An exposed β-strand offers backbone hydrogen bonds that demand precise geometry, while the side chains around it mix nonpolar surface with charge. A binder must accommodate both at this site on PurS, a phosphoribosylformylglycinamidine synthase subunit from Heliorestis.

Target sequence: MYKARIIITLKEIIPDQEGEALLQACHDLSLNKIKQVRTGHYIEMVIDSENKLDAEKQLKAWIESALYNQVIEQFKIQLEEIK

Starting minibinder, 71 residues: DDAEVAIFVEATFISEKPGGKLEERKLDLLFPDDIEGVKPEGQFTIDPKDKALVRFIAEDIKEAVEDILNQ

The predicted pose of the binder on its target:
């Protein structure tokens, strides 16, 4: 079995309105060393699969079909085997 | 169905290296920071109009950055 960690964010060229609001709030709190805030979604799940390659294929298919706008978003996947 | 979901935040900040040179560093945060038991239908976006939530998250970012800078 595999533990999957997925991060979905806007592509870097796409303005992140939520991140801009957070950056401004950080500056309002006098944290001026912060130059950028980016936001996204973190998803954690367990995949019942025989091997890592099959787990990755299932996960990518699910992300691409269900939750992810490939025009404006990007994703990163990390898989860890659970003994 | 069995997914656990959080808001991902990446903060980029300037840190001073030994010798006075500046470097750009990154910090990752999750909200909530303990996602075991969190269901997918939870809050997944930050409403910029929700000033209390925005300030709450900004305060956590500040604390985390300051902890790193004070190591």
């Amino acid at each position: 079995m595999y533990k999957a960690r997925i991060i979905i964010t806007l592509k870097e060229i796409i303005p992140d309105q939520e991140g801009e609001a957070l950056l401004q709030a950080c500056h309002d709190l006098s944290l001026n060393k912060i130059k950028q805030v980016r936001t996204g979604h973190y998803i954690e799940m367990v995949i019942d699969s025989e091997n890592k390659l099959d787990a990755e294929k299932q996960l990518k298919a699910w992300i691409e079909s269900a939750l992810y706008n490939q025009v404006i978003e990007q994703f990163k996947i990390q898989l860890e085997e659970i003994k | 169905d069995d997914a656990e979901v959080a808001i991902f935040v990446e903060a980029t900040f300037i840190s001073e290296k030994p010798g006075g040179k500046l470097e750009e560093r990154k910090l990752d945060l999750l909200f909530p920071d303990d996602i075991e038991g969190v269901k997918p239908e939870g809050q997944f976006t930050i409403d910029p109009k929700d000033k209390a939530l925005v300030r709450f998250i900004a305060e956590d970012i500040k604390e985390a950055v300051e902890d790193i800078l004070n190591q």

All structures and outcomes here are computed, and none has been tested experimentally. In the starting model, the binder's first strand pairs with target residues K33 to E44, and its helix lies against the target helix bearing L22, C26 and L29. Each variant is compared with the baseline, the best design so far. Edits always concern the binder, and target residues are identified as such.

## Variant 1

Binder E4, in the first strand, makes a backbone hydrogen bond with target E44, whose negative charge lies near its own. Is E4->Y predicted to make a better or a worse binder?

Result: Neither; it stays comparable and is not kept. Tyrosine retains the backbone bond and rests against target Y42 and E44, but neither this contact nor removing the charge brings a predicted gain.

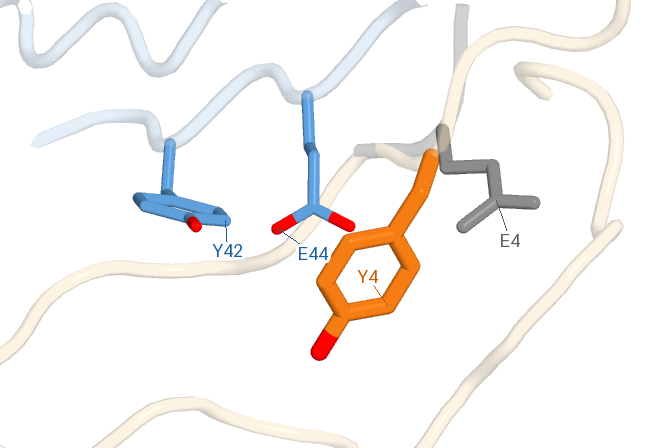
E4->Y beside target Y42 and E44, with the old side chain gray, the new one orange and target residues blue. Only one of the repeated predictions is pictured each time, with dashes for its possible hydrogen bonds; the text follows the consensus of the predictions, so the two can differ.

## Variant 2

Binder F8, midway along the first strand, contacts target I7, T9, G40 and H41 and pairs with the G40 backbone. Should F8->P be affinity-enhancing, affinity-reducing or affinity-neutral?

Result: Strongly affinity-reducing in the prediction, and no reliable bound arrangement emerges. Proline lacks both an amide hydrogen and an aromatic ring, so it probably disrupts strand pairing and packing together.

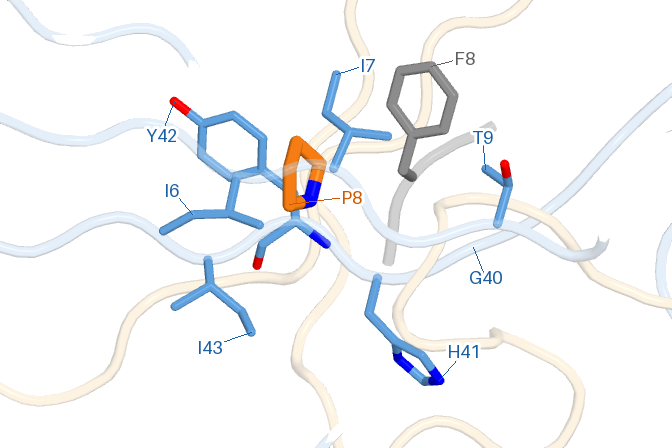
F8->P laid onto the earlier pose, near target I7, T9, G40 and H41.

## Variant 3

Binder E4 still pairs with the like-charged target E44. Is E4->Q worth making?

Result: Not for binding; no change is expected. Glutamine preserves the backbone bond and removes the charge, suggesting that the repulsion costs little.

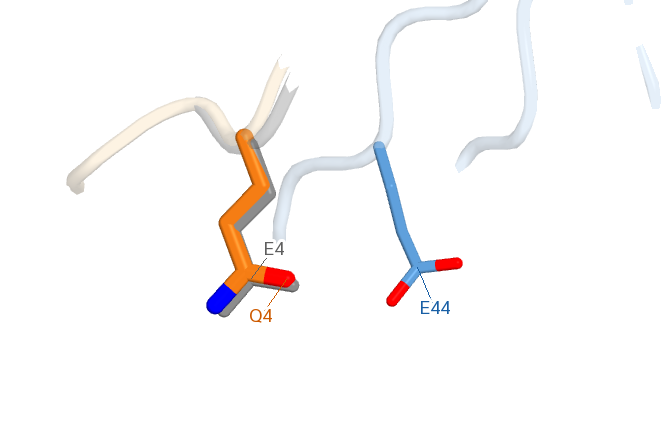
E4->Q beside target E44.

## Variant 4

E4->A trims the same side chain opposite target E44 to a methyl group. Would you expect a better or a worse binder?

Result: Neither; predicted binding is comparable, and E4 stays. The backbone bond survives with tyrosine, glutamine and alanine, so this position appears to contribute mainly through its main chain.

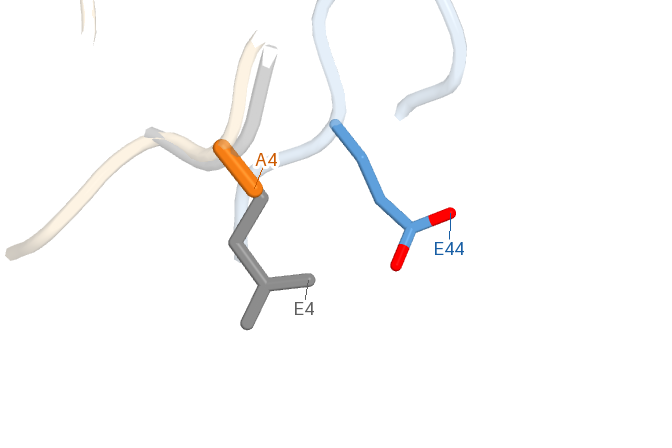
E4->A beside target E44.

## Variant 5

Binder A3 touches target M45, A6 pairs with and touches target Y42, and F8 sits among target I7, T9, G40 and H41. How would you categorise the effect of A3->G + A6->E + F8->P on affinity?

Result: Predicted to be strongly affinity-reducing. The binder cannot be placed with confidence. F8->P alone does similar damage, so the other edits cannot be judged.

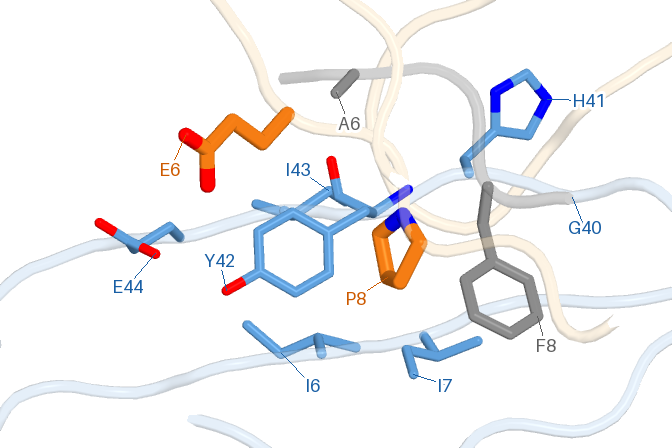
F8->P and A6->E laid onto the earlier pose, near target I7, G40, H41 and Y42.

## Variant 6

Binder A3 lies in the loop before the first strand, against target M45. Is A3->V worthwhile?

Result: Probably, yes. A gain in binding is predicted, and V3 enters the baseline. Valine meets the same target M45, and its larger, branched side chain plausibly covers more of that nonpolar surface.

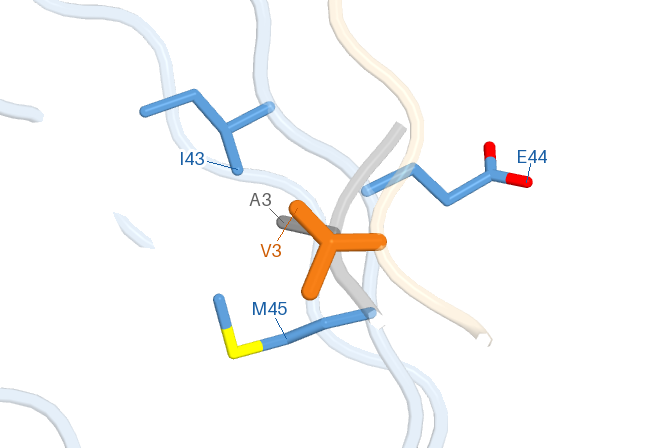
A3->V near target I43, E44 and M45.

## Variant 7

Binder A11, in the first strand, only grazes target I34 and Q36. Does A11->M make a better or a worse binder in the model?

Result: A worse binder, by prediction. Methionine merely brushes target I34, Q36 and V37, while binder K62 loses its hydrogen bond to target L29 and binder V65 leaves target L31. The longer side chain may unsettle the binder helix.

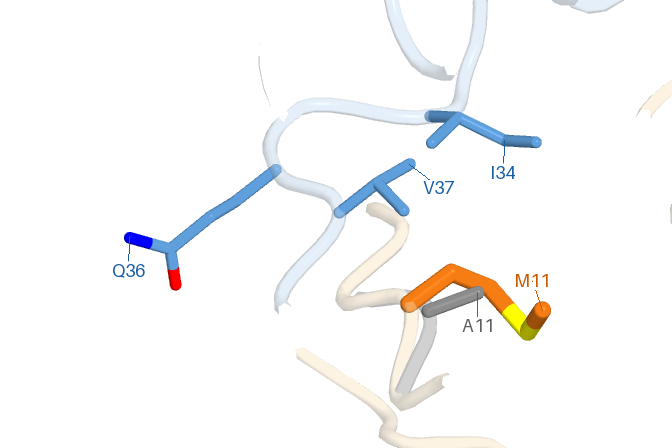
A11->M near target I34, Q36 and V37.

## Variant 8

Binder V3 contacts target M45, loop residue P48 skims target Q17 and A21, and helix residue V54 meets target L22. Is V3->F + P48->D + V54->A worth trying?

Result: Probably not; binding is predicted to fall. F3 adds contact with target I43, but D48 finds no lasting partner and A54 only grazes target L22 and A25. Contacts also rearrange around binder F44. Reduced helix packing may contribute, though no edit is isolated.

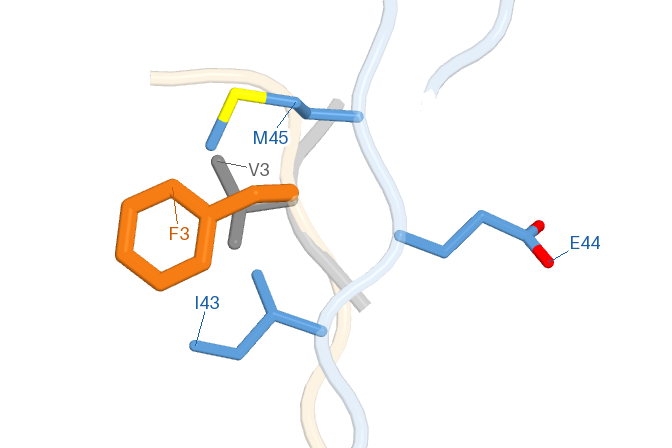
V3->F near target I43, E44 and M45.

## Variant 9

In the binder's first strand, I7 brushes target G40, while I14 pairs with target K33 and touches K35. Binder loop residue F44 hydrogen-bonds through its backbone to target H41. Should I7->L + I14->Y + F44->Y enhance affinity, reduce it or leave it alone?

Result: Predicted to be affinity-neutral, so the baseline stands. Y14 preserves the old contacts, L7 remains peripheral, and Y44 loses the hydrogen bond. A new salt bridge between binder E24 and target K35 may offset that loss.

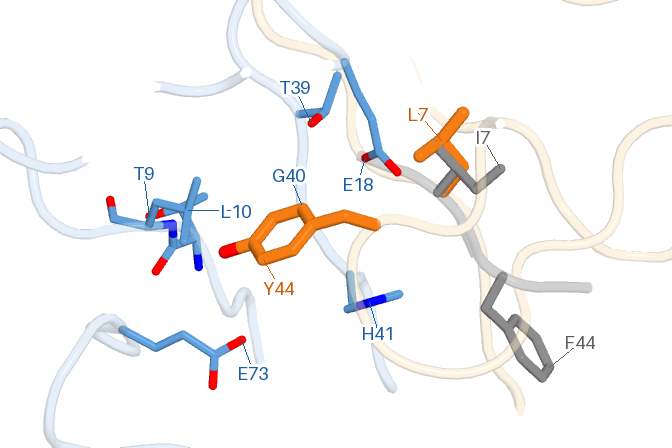
F44->Y and I7->L near target T39, G40 and H41, with the old binder laid onto the new pose.

## Variant 10

Binder I7 lightly touches target G40, A11 skims target I34 and Q36, and helix residue I57 rests on target L22. Would I7->V + A11->I + I57->T give a better or a worse binder?

Result: A far worse binder is predicted. V7 stays marginal and I11 engages target I34 and V37, but T57 disengages and the binder shifts, losing hydrogen bonds to target H41 and L29. Bulk at position 11 or polarity at 57 could be responsible.

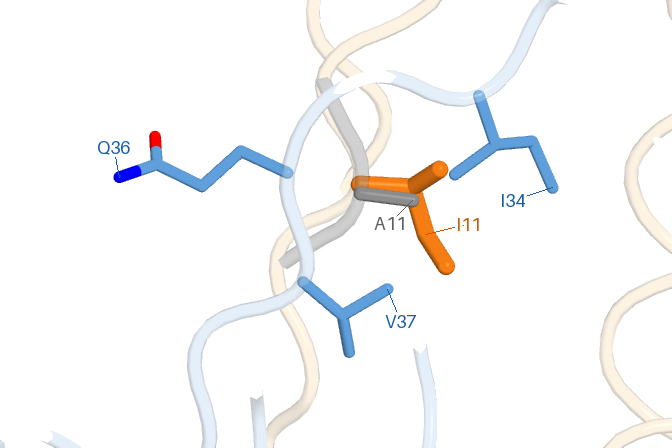
A11->I near target I34, Q36 and V37.

## Variant 11

Binder L30, in the second strand, lies against target Y42. Is L30->I likely to be affinity-enhancing, affinity-reducing or affinity-neutral?

Result: Affinity-neutral in the model, and not adopted here. Isoleucine still meets target Y42, and binder V3 and F8 pick up contacts with target W62 and Y42, respectively. Either isomer seems to supply adequate nonpolar surface.

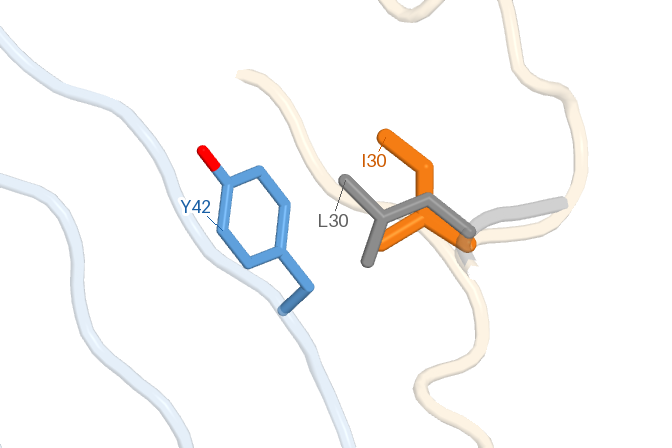
L30->I beside target Y42.

## Variant 12

Binder D1, at the N-terminus, has no persistent contact with the target. Is D1->S worth making?

Result: Probably, yes. Binding is predicted to improve, and S1 joins V3 in the baseline. Serine has no stable partner either, so the contacts do not explain the gain.

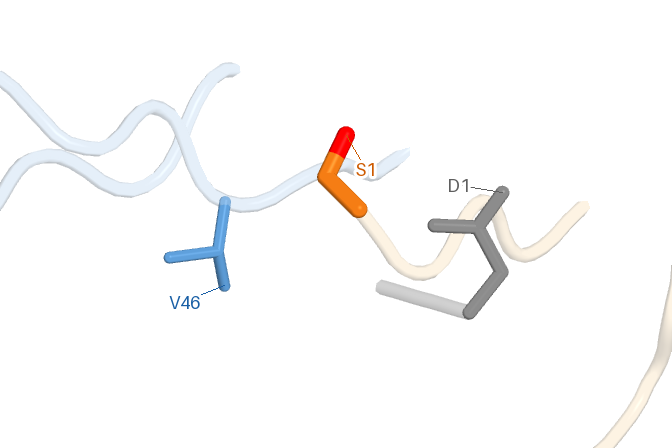
D1->S with target V46, the old binder laid onto the new pose.

## Variant 13

Binder L30 touches target Y42, while binder loop residues P32 and E41 make no lasting contact. Does L30->I + P32->K + E41->Q promise a better or a worse binder?

Result: A better binder is predicted, and all three edits carry forward. I30 and K32 both lie against target Y42, and K32 forms a salt bridge with target E44. Q41 stays unengaged, while binder I46 and I61 gain contacts with target T39 and V37, respectively. Lysine's nonpolar stem and positive tip suit an aromatic ring beside an acid, making it a plausible contributor, though it is never tested alone.

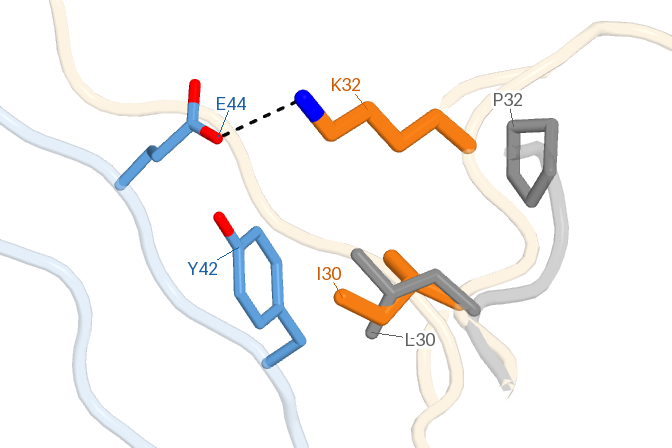
L30->I and P32->K beside target Y42 and E44.

## Variant 14

Binder F8 nestles among target I7, T9 and G40 to Y42, and K32 bridges to target E44. Binder helix residue K62 hydrogen-bonds to the target L29 backbone and touches target L31. How would you categorise F8->R + K32->L + K62->L?

Result: Strongly affinity-reducing, as computed. R8 keeps its backbone bond but lies against only target I7, L32 disengages, and L62 retains target L31 without the hydrogen bond. Lost aromatic packing and lost polar bonds could each contribute.

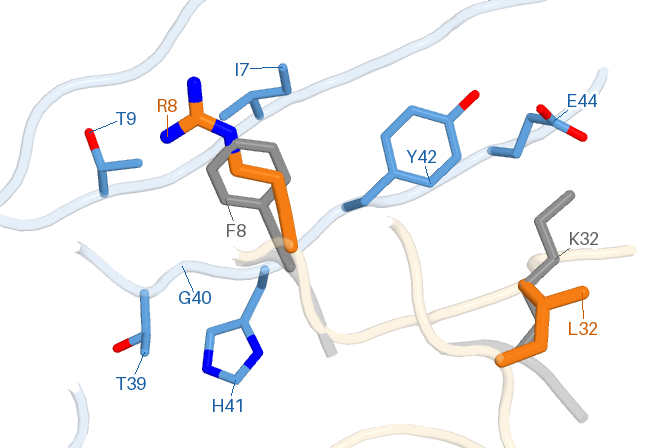
F8->R and K32->L with target I7, T9, G40, H41, Y42 and E44.

## Variant 15

Binder A6, in the first strand, touches target Y42 and pairs with its backbone. Is A6->L worthwhile?

Result: Probably not; binding is predicted to fall sharply. Leucine keeps both interactions, but binder K32 loses its salt bridge, and binder F44 and I46 lose packing against target H41 and T39. The extra bulk probably crowds an already occupied surface.

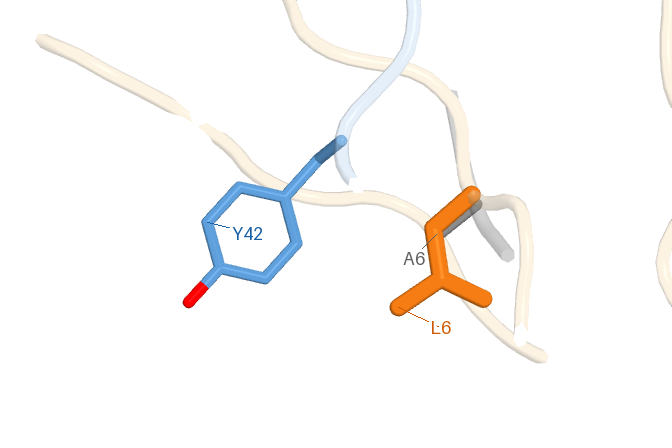
A6->L beside target Y42.

## Variant 16

Binder F44 now rests against target H41 as well as hydrogen-bonding to it. Should F44->R make a better or a worse binder?

Result: A worse binder in the prediction. Arginine contacts target E18 instead, and binder I46 gains a backbone hydrogen bond there, while binder I61 leaves target V37. These new interactions apparently cannot replace those lost.

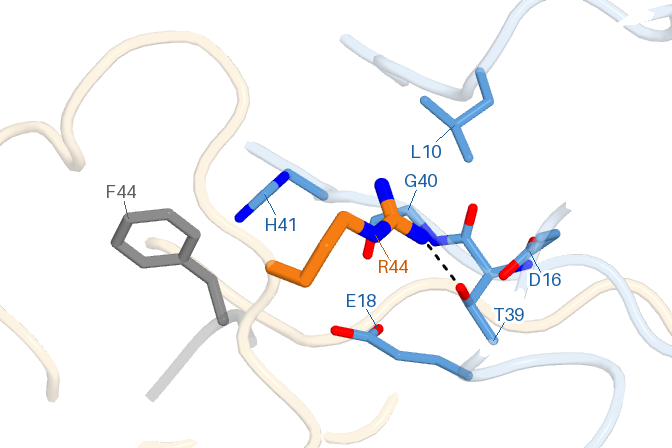
F44->R near target E18, T39 and H41, with the old binder laid onto the new pose.

## Variant 17

Binder strand residue E10 makes a backbone bond and a salt bridge with target R38. Binder loop residue I46 touches target E18 and T39, and binder K62 engages target L29 and L31. Is E10->W + I46->R + K62->V worth trying?

Result: Probably not; a large drop in binding is predicted. W10 keeps the backbone bond and lies against target Q36 and R38, and V62 meets target C26, L29 and L31. However, the salt bridge and lysine's hydrogen bond disappear, and R46 disengages. The added nonpolar contact seems insufficient compensation, though the edits cannot be separated.

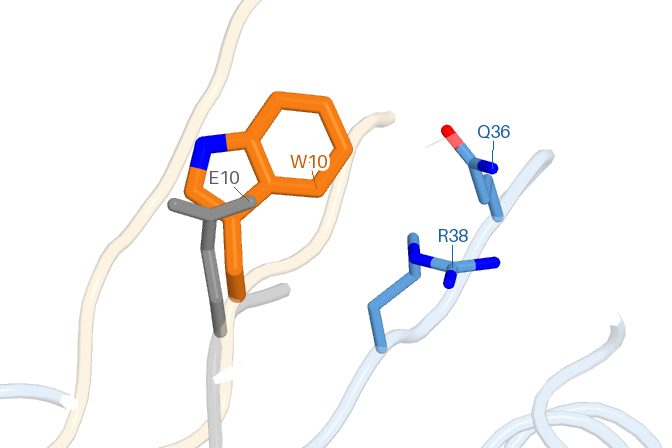
E10->W beside target Q36 and R38.

## What this target wants

The best design is variant 13, carrying D1->S + A3->V + L30->I + P32->K + E41->Q. Its interface is modelled with confidence, and it is predicted to bind far better than the start.

Final sequence: SDVEVAIFVEATFISEKPGGKLEERKLDLIFKDDIEGVKPQGQFTIDPKDKALVRFIAEDIKEAVEDILNQ

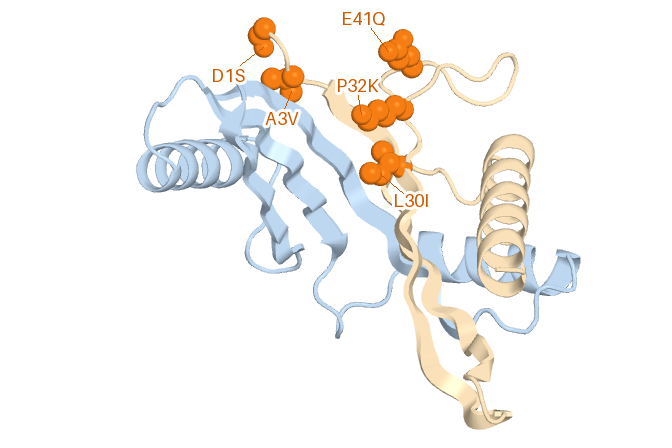
The final complex, with the target pale blue, the binder pale orange and side chains that differ from the start as orange spheres.

The predictions favor an unbroken binder strand, pairing through positions 4, 6, 8, 10, 12 and 14. Along it they favor phenylalanine at 8, against target I7, T9 and H41, and small side chains at 6 and 11. Valine is preferred to alanine at 3, against target M45, and serine to aspartate at 1, for reasons unknown. Position 4 tolerates varied side chains, and 30 accepts leucine or isoleucine.

Beyond the strand, the predictions favor binder F44 over arginine beside target H41. Evidence from combined edits, which is less certain, supports binder K32 and E10 opposite target E44 and R38, binder K62 reaching the target L29 backbone, and nonpolar residues at binder positions 46, 54 and 57, the last two covering target L22.

The predictions argue against proline in the middle of the pairing strand, extra bulk at 6 or 11, and combinations that give up established packing and polar bonds for new contacts elsewhere.